The target is a thioredoxin domain-containing protein from Lactobacillus, and the sequence shown may be only one domain of it. Proteins with a thioredoxin fold often take part in disulfide chemistry.

Target sequence: MKVIKKEEKTTLDNAILYFNDAGCSLCYTENQAVERLDSEFGNIIPIYKVDANENFDLAKKYQVYSAPSVVLIKNGNKVDQFSKHLDFDQMKIVFNYYFGGLKNDR

The binder is a nanobody, a single antibody domain that reaches its target mainly through three loops, CDR1 to CDR3. Residues are numbered sequentially along each chain.

Starting binder sequence: QVQLQESGGGLVQAGGSLRLSCAASGSIFSLRYLGWYRQAPGKQRELVAVIFGGFLYYADSVKGRFTISRDNAKNTVYLQMDSLRPEDTAVYYCNAISADPDSENYWGQGTQVTVSS

Co-folded model of the target and the binder:
């Protein structure tokens, strides 16, 4: 899973941002679901892990006020956000809705 | 704040049909992720069908036999189950995620479906 560095200013076209926090008890379970999503789909859409405590400007830009949060960016724009933990099946459905047209047939 | 209540489960012979309902109560939020999951004894809970926006998903094991639908006016989701098989025996759970900003993830208590051969 890719990690956003604090000093990087990246123009994001199609991406998923996973905001986490080391002190977040719910983030352990969400980490597992996001890691599984990355292993299956990370070659289609980049999935970035973002430390919310080290990336205040990015969190502010996408209106992220808690961890865990998953932000979906399509064609340079935020198209959705989930501020509660999701399991892998729920994430897969959301991924396919926004990005399913970009995947290879399997 | 939102409560999900499943109904329509029961005992049915193989080849038969059931229609499950899931009604949301106590909410002013639109429900945007609507799903049915099931869990057979000793097995992991599995996804059966989902409506998310205009996207419909069905597990391979139920495609062509099950149909998910919704009534937006009643905040109710349905699962029509046709050509039922003994392996469809499970507790069926309704799942919903509310609209942003709170994105609450809600689960019902489940309804038993038993398919006899």

The site on the target combines a helix (D89 to Y98), a strand ending in D80, Q81 and F82, and nearby loops that include K84, D87 and L102 to R106. It therefore offers a greasy, aromatic patch around I93 and Y97 with charged residues at its edges. In the starting model, the binder's F52 and F55 cover the patch, R32 pairs with the target's D80, and E104 pairs with K84. Every structure and binding effect here is computed, not measured, and would need testing in the laboratory.

Q: The first variant makes one change to the starting design, P101L in CDR3. How does it compare?

A: Predicted binding is unchanged, and the starting design stays the running best. P101 sits at the margin of the interface, only just within reach of the target's S83, and L101 does no more. A greasier side chain probably brings little where it finds no surface to cover.

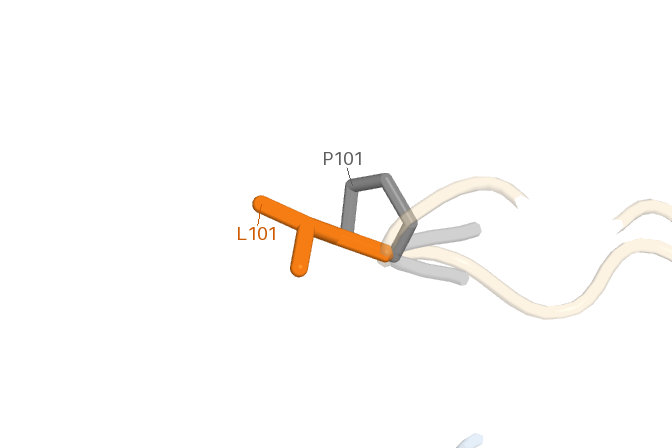
Close-up of P101L, with the old side chain in gray and the new one in orange; no target residue (blue) is close enough to be drawn. The close-ups each come from a single predicted structure, whose polar contacts are dashed; a bond that most other predictions lack is treated as absent in the text.

Q: Next, the starting design takes G53R in CDR2. What does a long, positive side chain do here?

A: By the score it is level with the running best, which stays in place. G53 has only a slight contact with the target's Y97. R53 forms a salt bridge with D80, hydrogen-bonds to Y98 and lies against Y97, while the binder's F55 loses its contact with N96. The opposite charges of R53 and D80 suit each other, yet the new contacts bring no predicted gain.

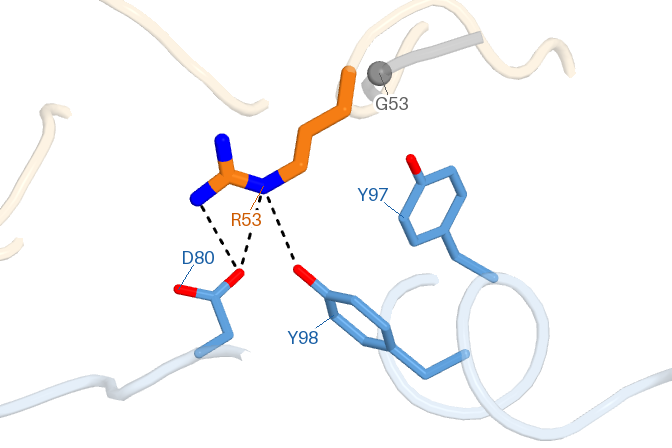
Close-up of G53R, with the target's D80, Y97 and Y98.

Q: V50, also in CDR2, touches the target's I93. What follows from V50L?

A: The modelled interface deteriorates severely, and the change is dropped. The model no longer places the binder reliably, so L50's own contacts cannot be read. Leucine is as greasy as valine but larger, so a lack of room beside I93 is a likely reason.

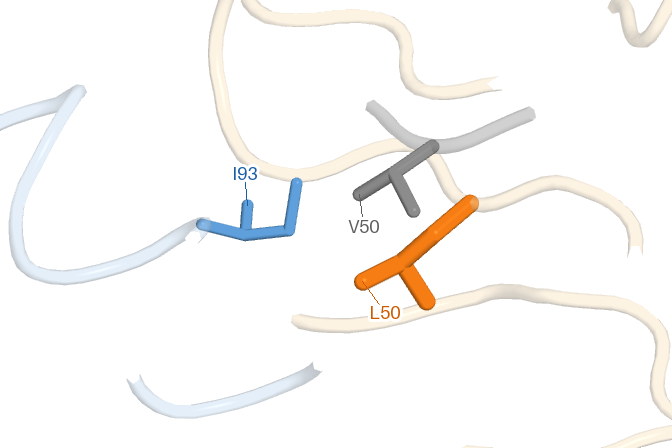
Close-up of V50L, with the target's I93.

Q: A variant of the starting design combines R32Y in CDR1 with F52W in CDR2. Is it stronger or weaker?

A: It is expected to be a much weaker binder, and the running best stands. R32 pairs with D80, hydrogen-bonds through its side chain to the backbone of Q81, and touches F82. F52 lies across F82, I93, V94, Y97 and Y98. With both replaced, the predicted binding arrangement is lost. Tyrosine cannot supply arginine's positive charge, which may contribute, but the two changes cannot be separated.

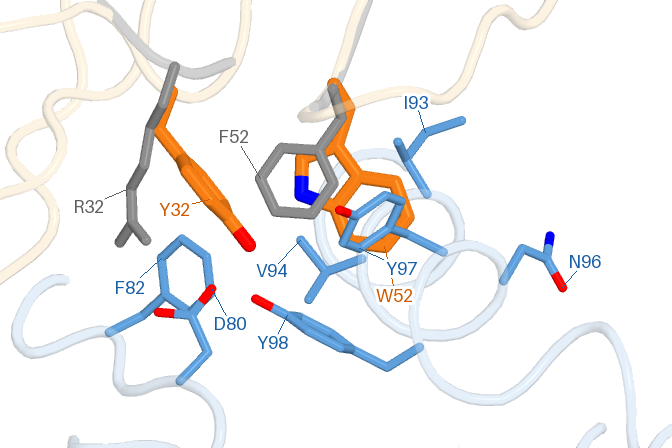
Close-up of R32Y and F52W, laid onto the earlier design's pose, with the target's D80, F82, I93, V94, N96, Y97 and Y98.

Q: Now three changes arrive together: Y33S in CDR1, F52L in CDR2 and I97Y in CDR3. How does the variant fare?

A: It is far inferior by the score, and none of the three is kept. Y33 touches Q90 and I93, F52 covers the aromatic patch, and I97 rests on F82. The variant has no dependable pose. Y33S and F52L both remove an aromatic ring, a plausible loss on this surface, though the share due to each change is unknown.

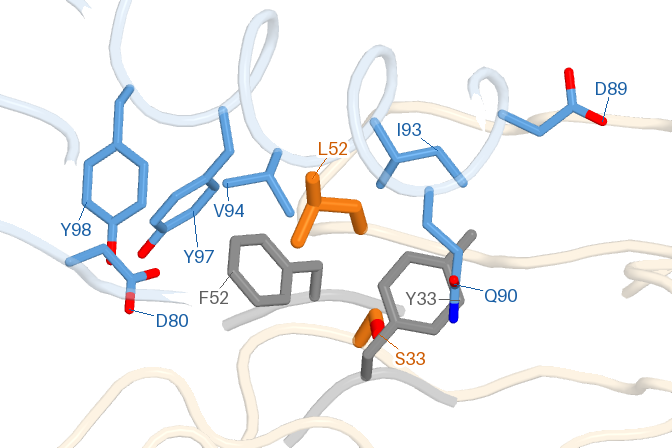
Close-up of Y33S and F52L, with the target's D80, D89, Q90, I93, V94, Y97 and Y98.

Q: What if the starting design carries R32F, G53L and F55Y?

A: Predicted binding is greatly reduced, and the running best is unchanged. F55 touches I93, N96 and Y97, G53 adds little, and R32 holds D80. Once more the model finds no trustworthy placement. R32F removes the positive charge facing D80, a possible cause, but the result belongs to the trio.

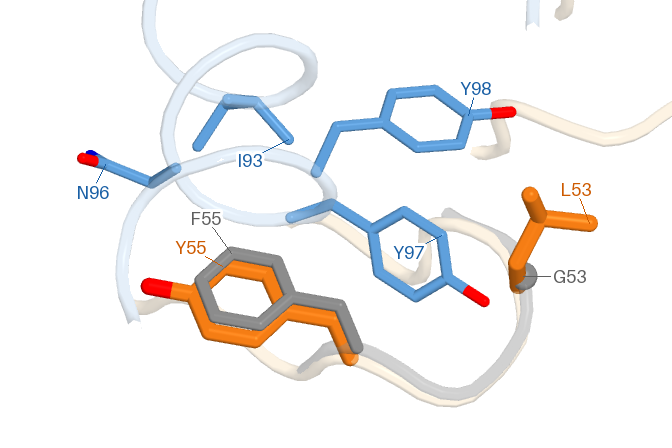
Close-up of G53L and F55Y, with the target's I93, N96, Y97 and Y98.

Q: Y57L in CDR2 is paired with D102E in CDR3. Does the pair help?

A: No, the pair brings a predicted loss and is not carried forward. L57 keeps Y57's contact with I93, and E102 gains a salt bridge with K84, where D102 was merely nearby. Elsewhere, L47 loses D89, and F55 loses I93 and N96. The extra charge pairing may not make up for that lost contact.

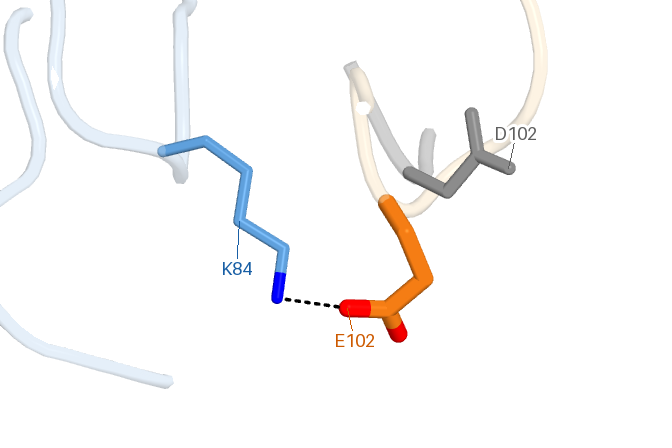
Close-up of D102E, with the target's K84.

Q: S103 in CDR3 touches the target's F82. What does S103P do?

A: The modelled interface deteriorates, so serine stays. P103 gives up the contact with F82 and comes only marginally near Q81, S83 and K84. Proline is bulkier and more rigid than serine, which may suit this tight spot poorly.

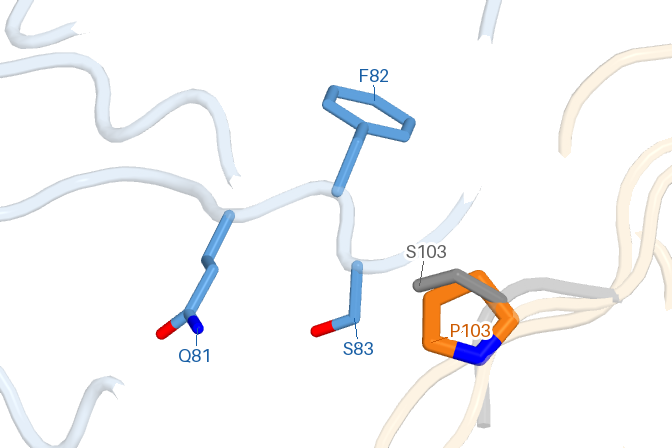
Close-up of S103P, with the target's Q81, F82 and S83.

Q: D102W puts a large aromatic ring beside that serine. With what result?

A: Predicted binding is unchanged, and the starting design remains the running best. D102 lies at the fringe, near K84, and W102 has only slight contact with S83 and K84. The ring seems to find little surface to cover.

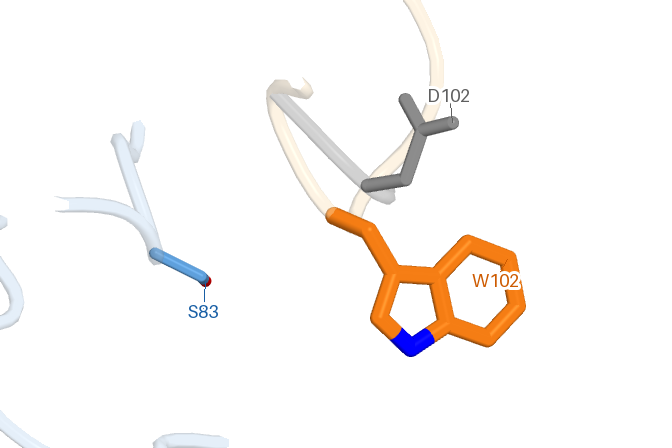
Close-up of D102W, with the target's S83.

Q: Another trio is R32N and Y33M in CDR1 with S103I in CDR3. What becomes of the interface?

A: This variant is expected to be a far weaker binder, and it is set aside. R32's bonds to D80 and Q81, Y33's contacts with Q90 and I93, and S103's contact with F82 are all put at risk together, and no reliable pose results. Asparagine is uncharged, so it cannot replace arginine's salt bridge, but the individual effects stay unresolved.

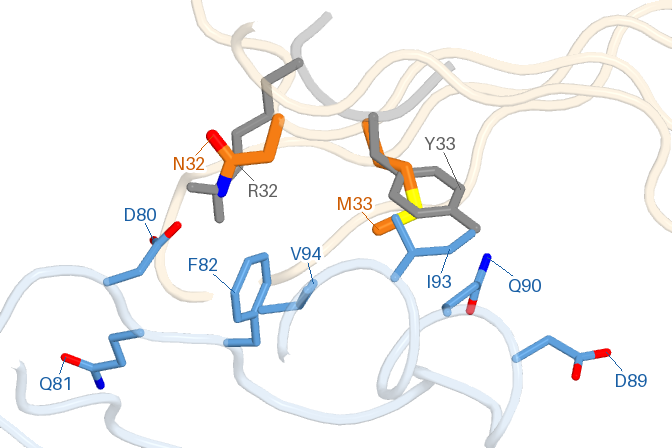
Close-up of R32N and Y33M, with the target's D80, Q81, F82, D89, Q90, I93 and V94.

Q: What about S103Y on its own?

A: It is inferior by the score, and serine is retained. Y103 still touches F82 and adds Q81, but the binder's F52 loses its own contact with F82. The bulky ring probably crowds a place that suits a small residue.

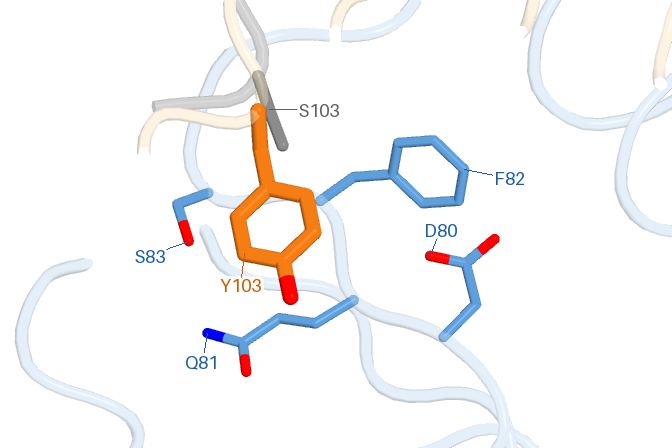
Close-up of S103Y, with the target's D80, Q81, F82 and S83.

Q: G54W and F55H change neighbouring CDR2 positions. Is the pair an improvement?

A: It is not; a predicted loss leaves the running best in place. W54 gains a hydrogen bond to Y97, which G54 only grazes. H55 keeps Y97 but gives up I93 and N96. Histidine is more polar than phenylalanine, which may fit this greasy patch less well, though W54 could also be at fault.

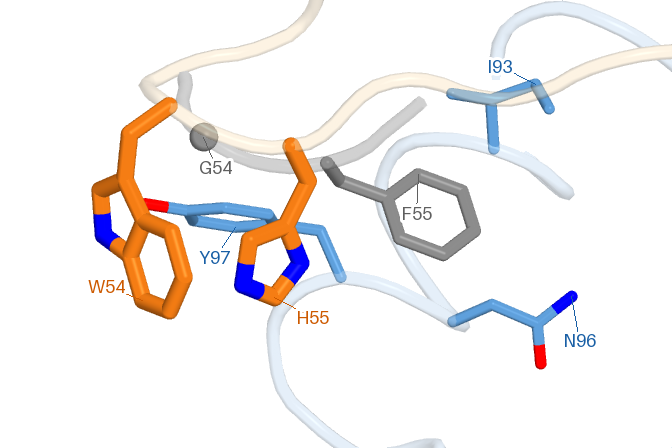
Close-up of G54W and F55H, with the target's I93, N96 and Y97.

Q: The starting design now takes G53R and G54D in CDR2 with E104D in CDR3. How does this trio rank?

A: It is superior by the score and becomes the running best, so R53, D54 and D104 are carried forward. R53 pairs with D80, hydrogen-bonds to Y98 and touches Y97. D54 hydrogen-bonds to Y97, and D104 keeps E104's salt bridge with K84. S103 also gains a side-chain hydrogen bond to the backbone of S83, while F55 loses N96. G53R alone made no difference, so the gain depends on the other changes or on the combination.

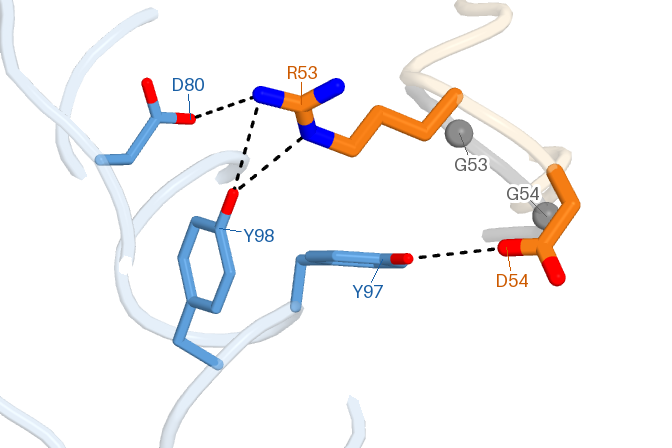
Close-up of G53R and G54D, with the target's D80, Y97 and Y98.

Q: P101L returns, this time on the new running best. Is the answer the same as before?

A: This time predicted binding is improved, and L101 joins the running best. The backbone hydrogen bond from position 101 to S83 is kept, and the leucine side chain now touches Q81. That added contact may explain the gain, and it shows that the value of a change can depend on its surroundings.

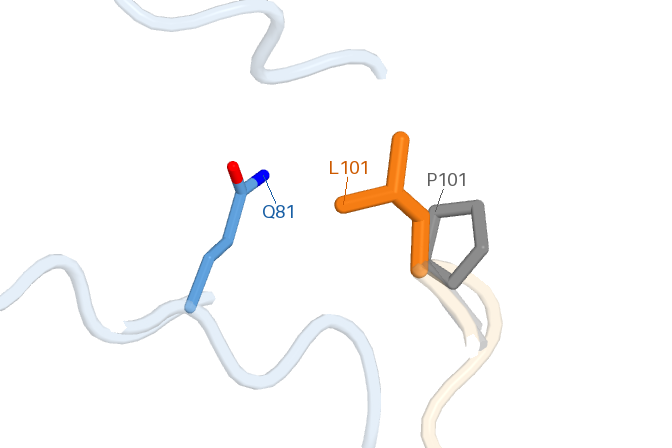
Close-up of P101L in the updated design, with the target's Q81.

Q: Y33W, A99K and D102S are made together on that design. What changes?

A: The score barely moves, and the running best is kept. W33 holds Y33's contacts with Q90 and I93, K99 reaches nothing steadily, just like A99, and S102 keeps the backbone hydrogen bond to K84. Y37 gains a hydrogen bond to D87 and S103 touches K84, but V50 and F52 lose I93, and I97 loses Q90. Gains and losses may roughly cancel.

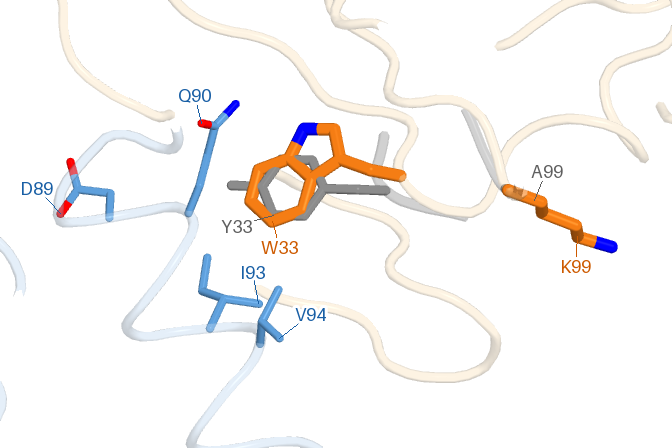
Close-up of Y33W and A99K, with the target's D89, Q90, I93 and V94.

Q: Next come R32K in CDR1 and F55L in CDR2. Stronger or weaker?

A: The pair is expected to be a stronger binder, and K32 and L55 enter the running best. K32 preserves the salt bridge with D80, the side-chain hydrogen bond to the backbone of Q81 and the contact with F82. L55 keeps Y97 and L102 and adds N104. Lysine retains the positive charge and leucine the greasy character, which probably helps, but the credit cannot be divided.

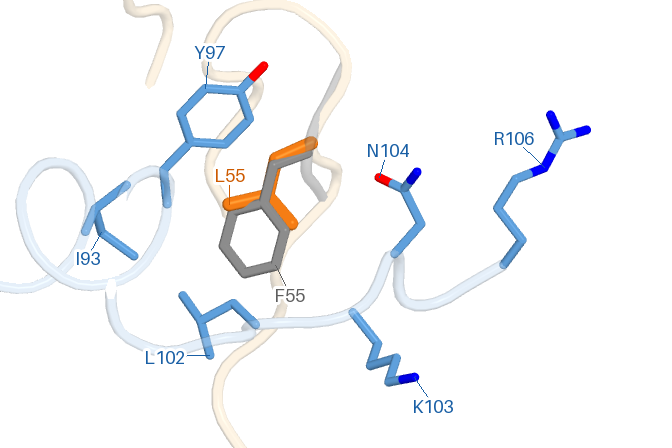
Close-up of F55L, with the target's I93, Y97, L102, K103, N104 and R106.

Q: Does Y33W do anything by itself on this design?

A: Predicted binding is unchanged, so Y33 stays. W33 keeps Q90 and I93 and adds V94, and Y37 gains a hydrogen bond to D87. Meanwhile F52 loses I93, L56 loses R106 and Y57 loses L102. Both side chains are aromatic, which may be why the swap is tolerated.

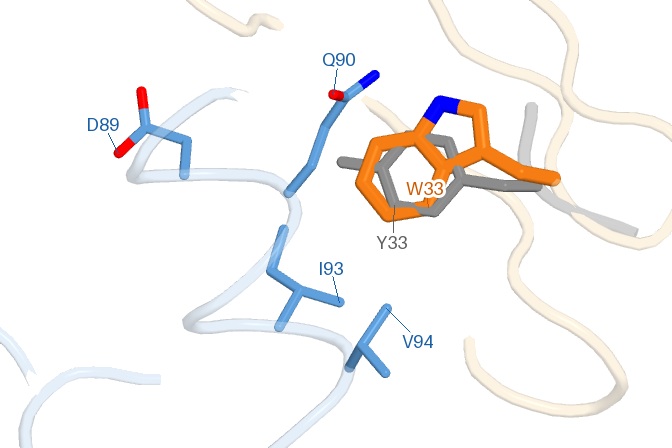
Close-up of Y33W alone, with the target's D89, Q90, I93 and V94.

Q: V50N and Y57N place two polar side chains in CDR2. How do they score?

A: They are on a par with the running best, which is kept. N50 still touches I93, while N57 scarcely meets it and loses L102. L55 gains I93 and N96, but L47 loses I93 and D54 loses its contacts with Y97. Asparagine is no larger than valine, so it may fit at position 50 where leucine does not.

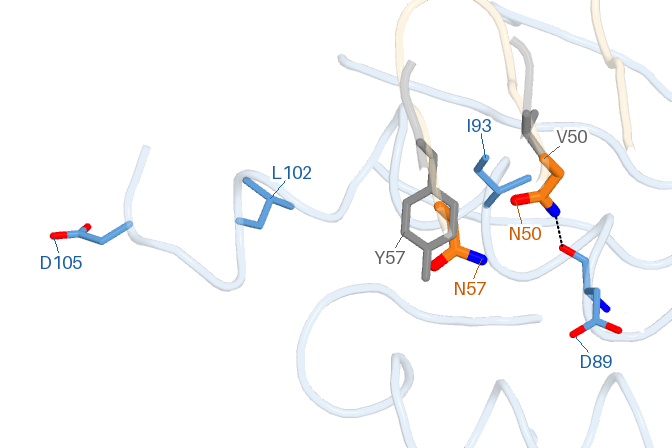
Close-up of V50N and Y57N, with the target's D89, I93, L102 and D105.

Q: Finally, L101R exchanges a greasy side chain for a charged one. Does it matter?

A: There is no predicted gain or loss, and L101 stays. R101 hydrogen-bonds to Q63 and touches Y65 but gives up Q81, while the backbone hydrogen bond to S83 persists. The new polar contacts probably just replace the old one.

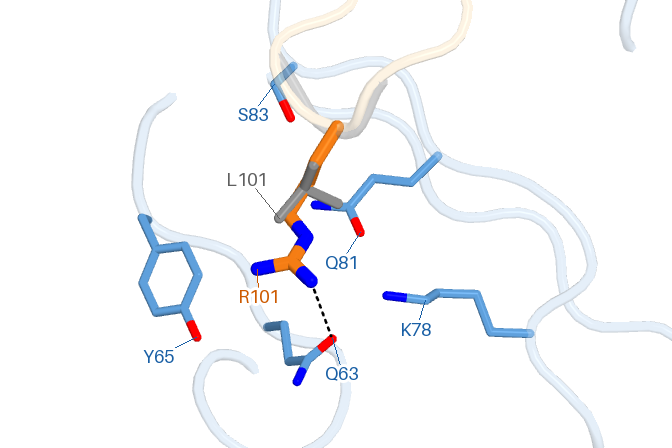
Close-up of L101R, with the target's Q63, Y65, K78, Q81 and S83.

The overall best is therefore the design carrying R32K, G53R, G54D, F55L, P101L and E104D. It is predicted to bind far more strongly than the starting design.

Final binder sequence: QVQLQESGGGLVQAGGSLRLSCAASGSIFSLKYLGWYRQAPGKQRELVAVIFRDLLYYADSVKGRFTISRDNAKNTVYLQMDSLRPEDTAVYYCNAISADLDSDNYWGQGTQVTVSS

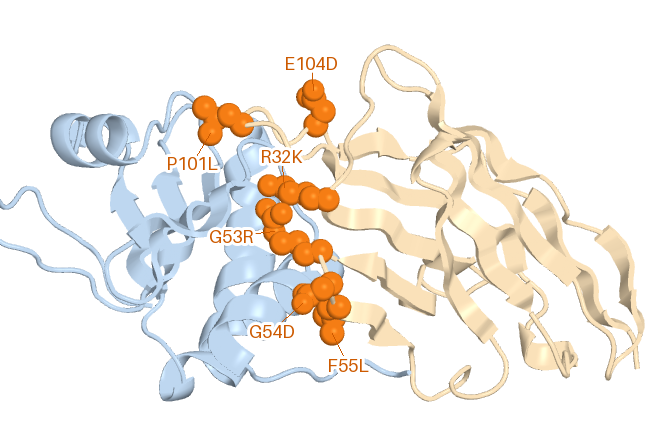
The whole final complex, with the target in pale blue, the binder in pale orange and the side chains that differ from the start as orange spheres.

Q: What does this target want from a binder?

A: The predictions favor a greasy centre with matched charges around it. At position 32, a positive side chain facing D80 is favored: lysine appears in a winning pair, whereas tyrosine, phenylalanine and asparagine appear only in groups that fail badly. F52 makes the broadest contact with the aromatic patch and is best kept, though its replacements were never tried alone. Position 55 seems to suit a greasy residue such as leucine or phenylalanine, with the same doubt about shared changes. Position 33 accepts tyrosine or tryptophan.

Position 50 has little room: valine works, leucine alone does great harm, and asparagine is tolerated alongside Y57N. Position 103 favors small serine, since proline and tyrosine each reduce predicted binding. An acid at 104 keeps the pairing with K84, and R53 with D54 adds polar contacts to D80, Y97 and Y98, although R53 alone brings no gain. Leucine at 101 helps only in the improved design, where arginine does equally well. What to avoid, then, is bulk at 50 or 103, loss of the positive charge at 32, and the assumption that a new contact always means a stronger predicted binder.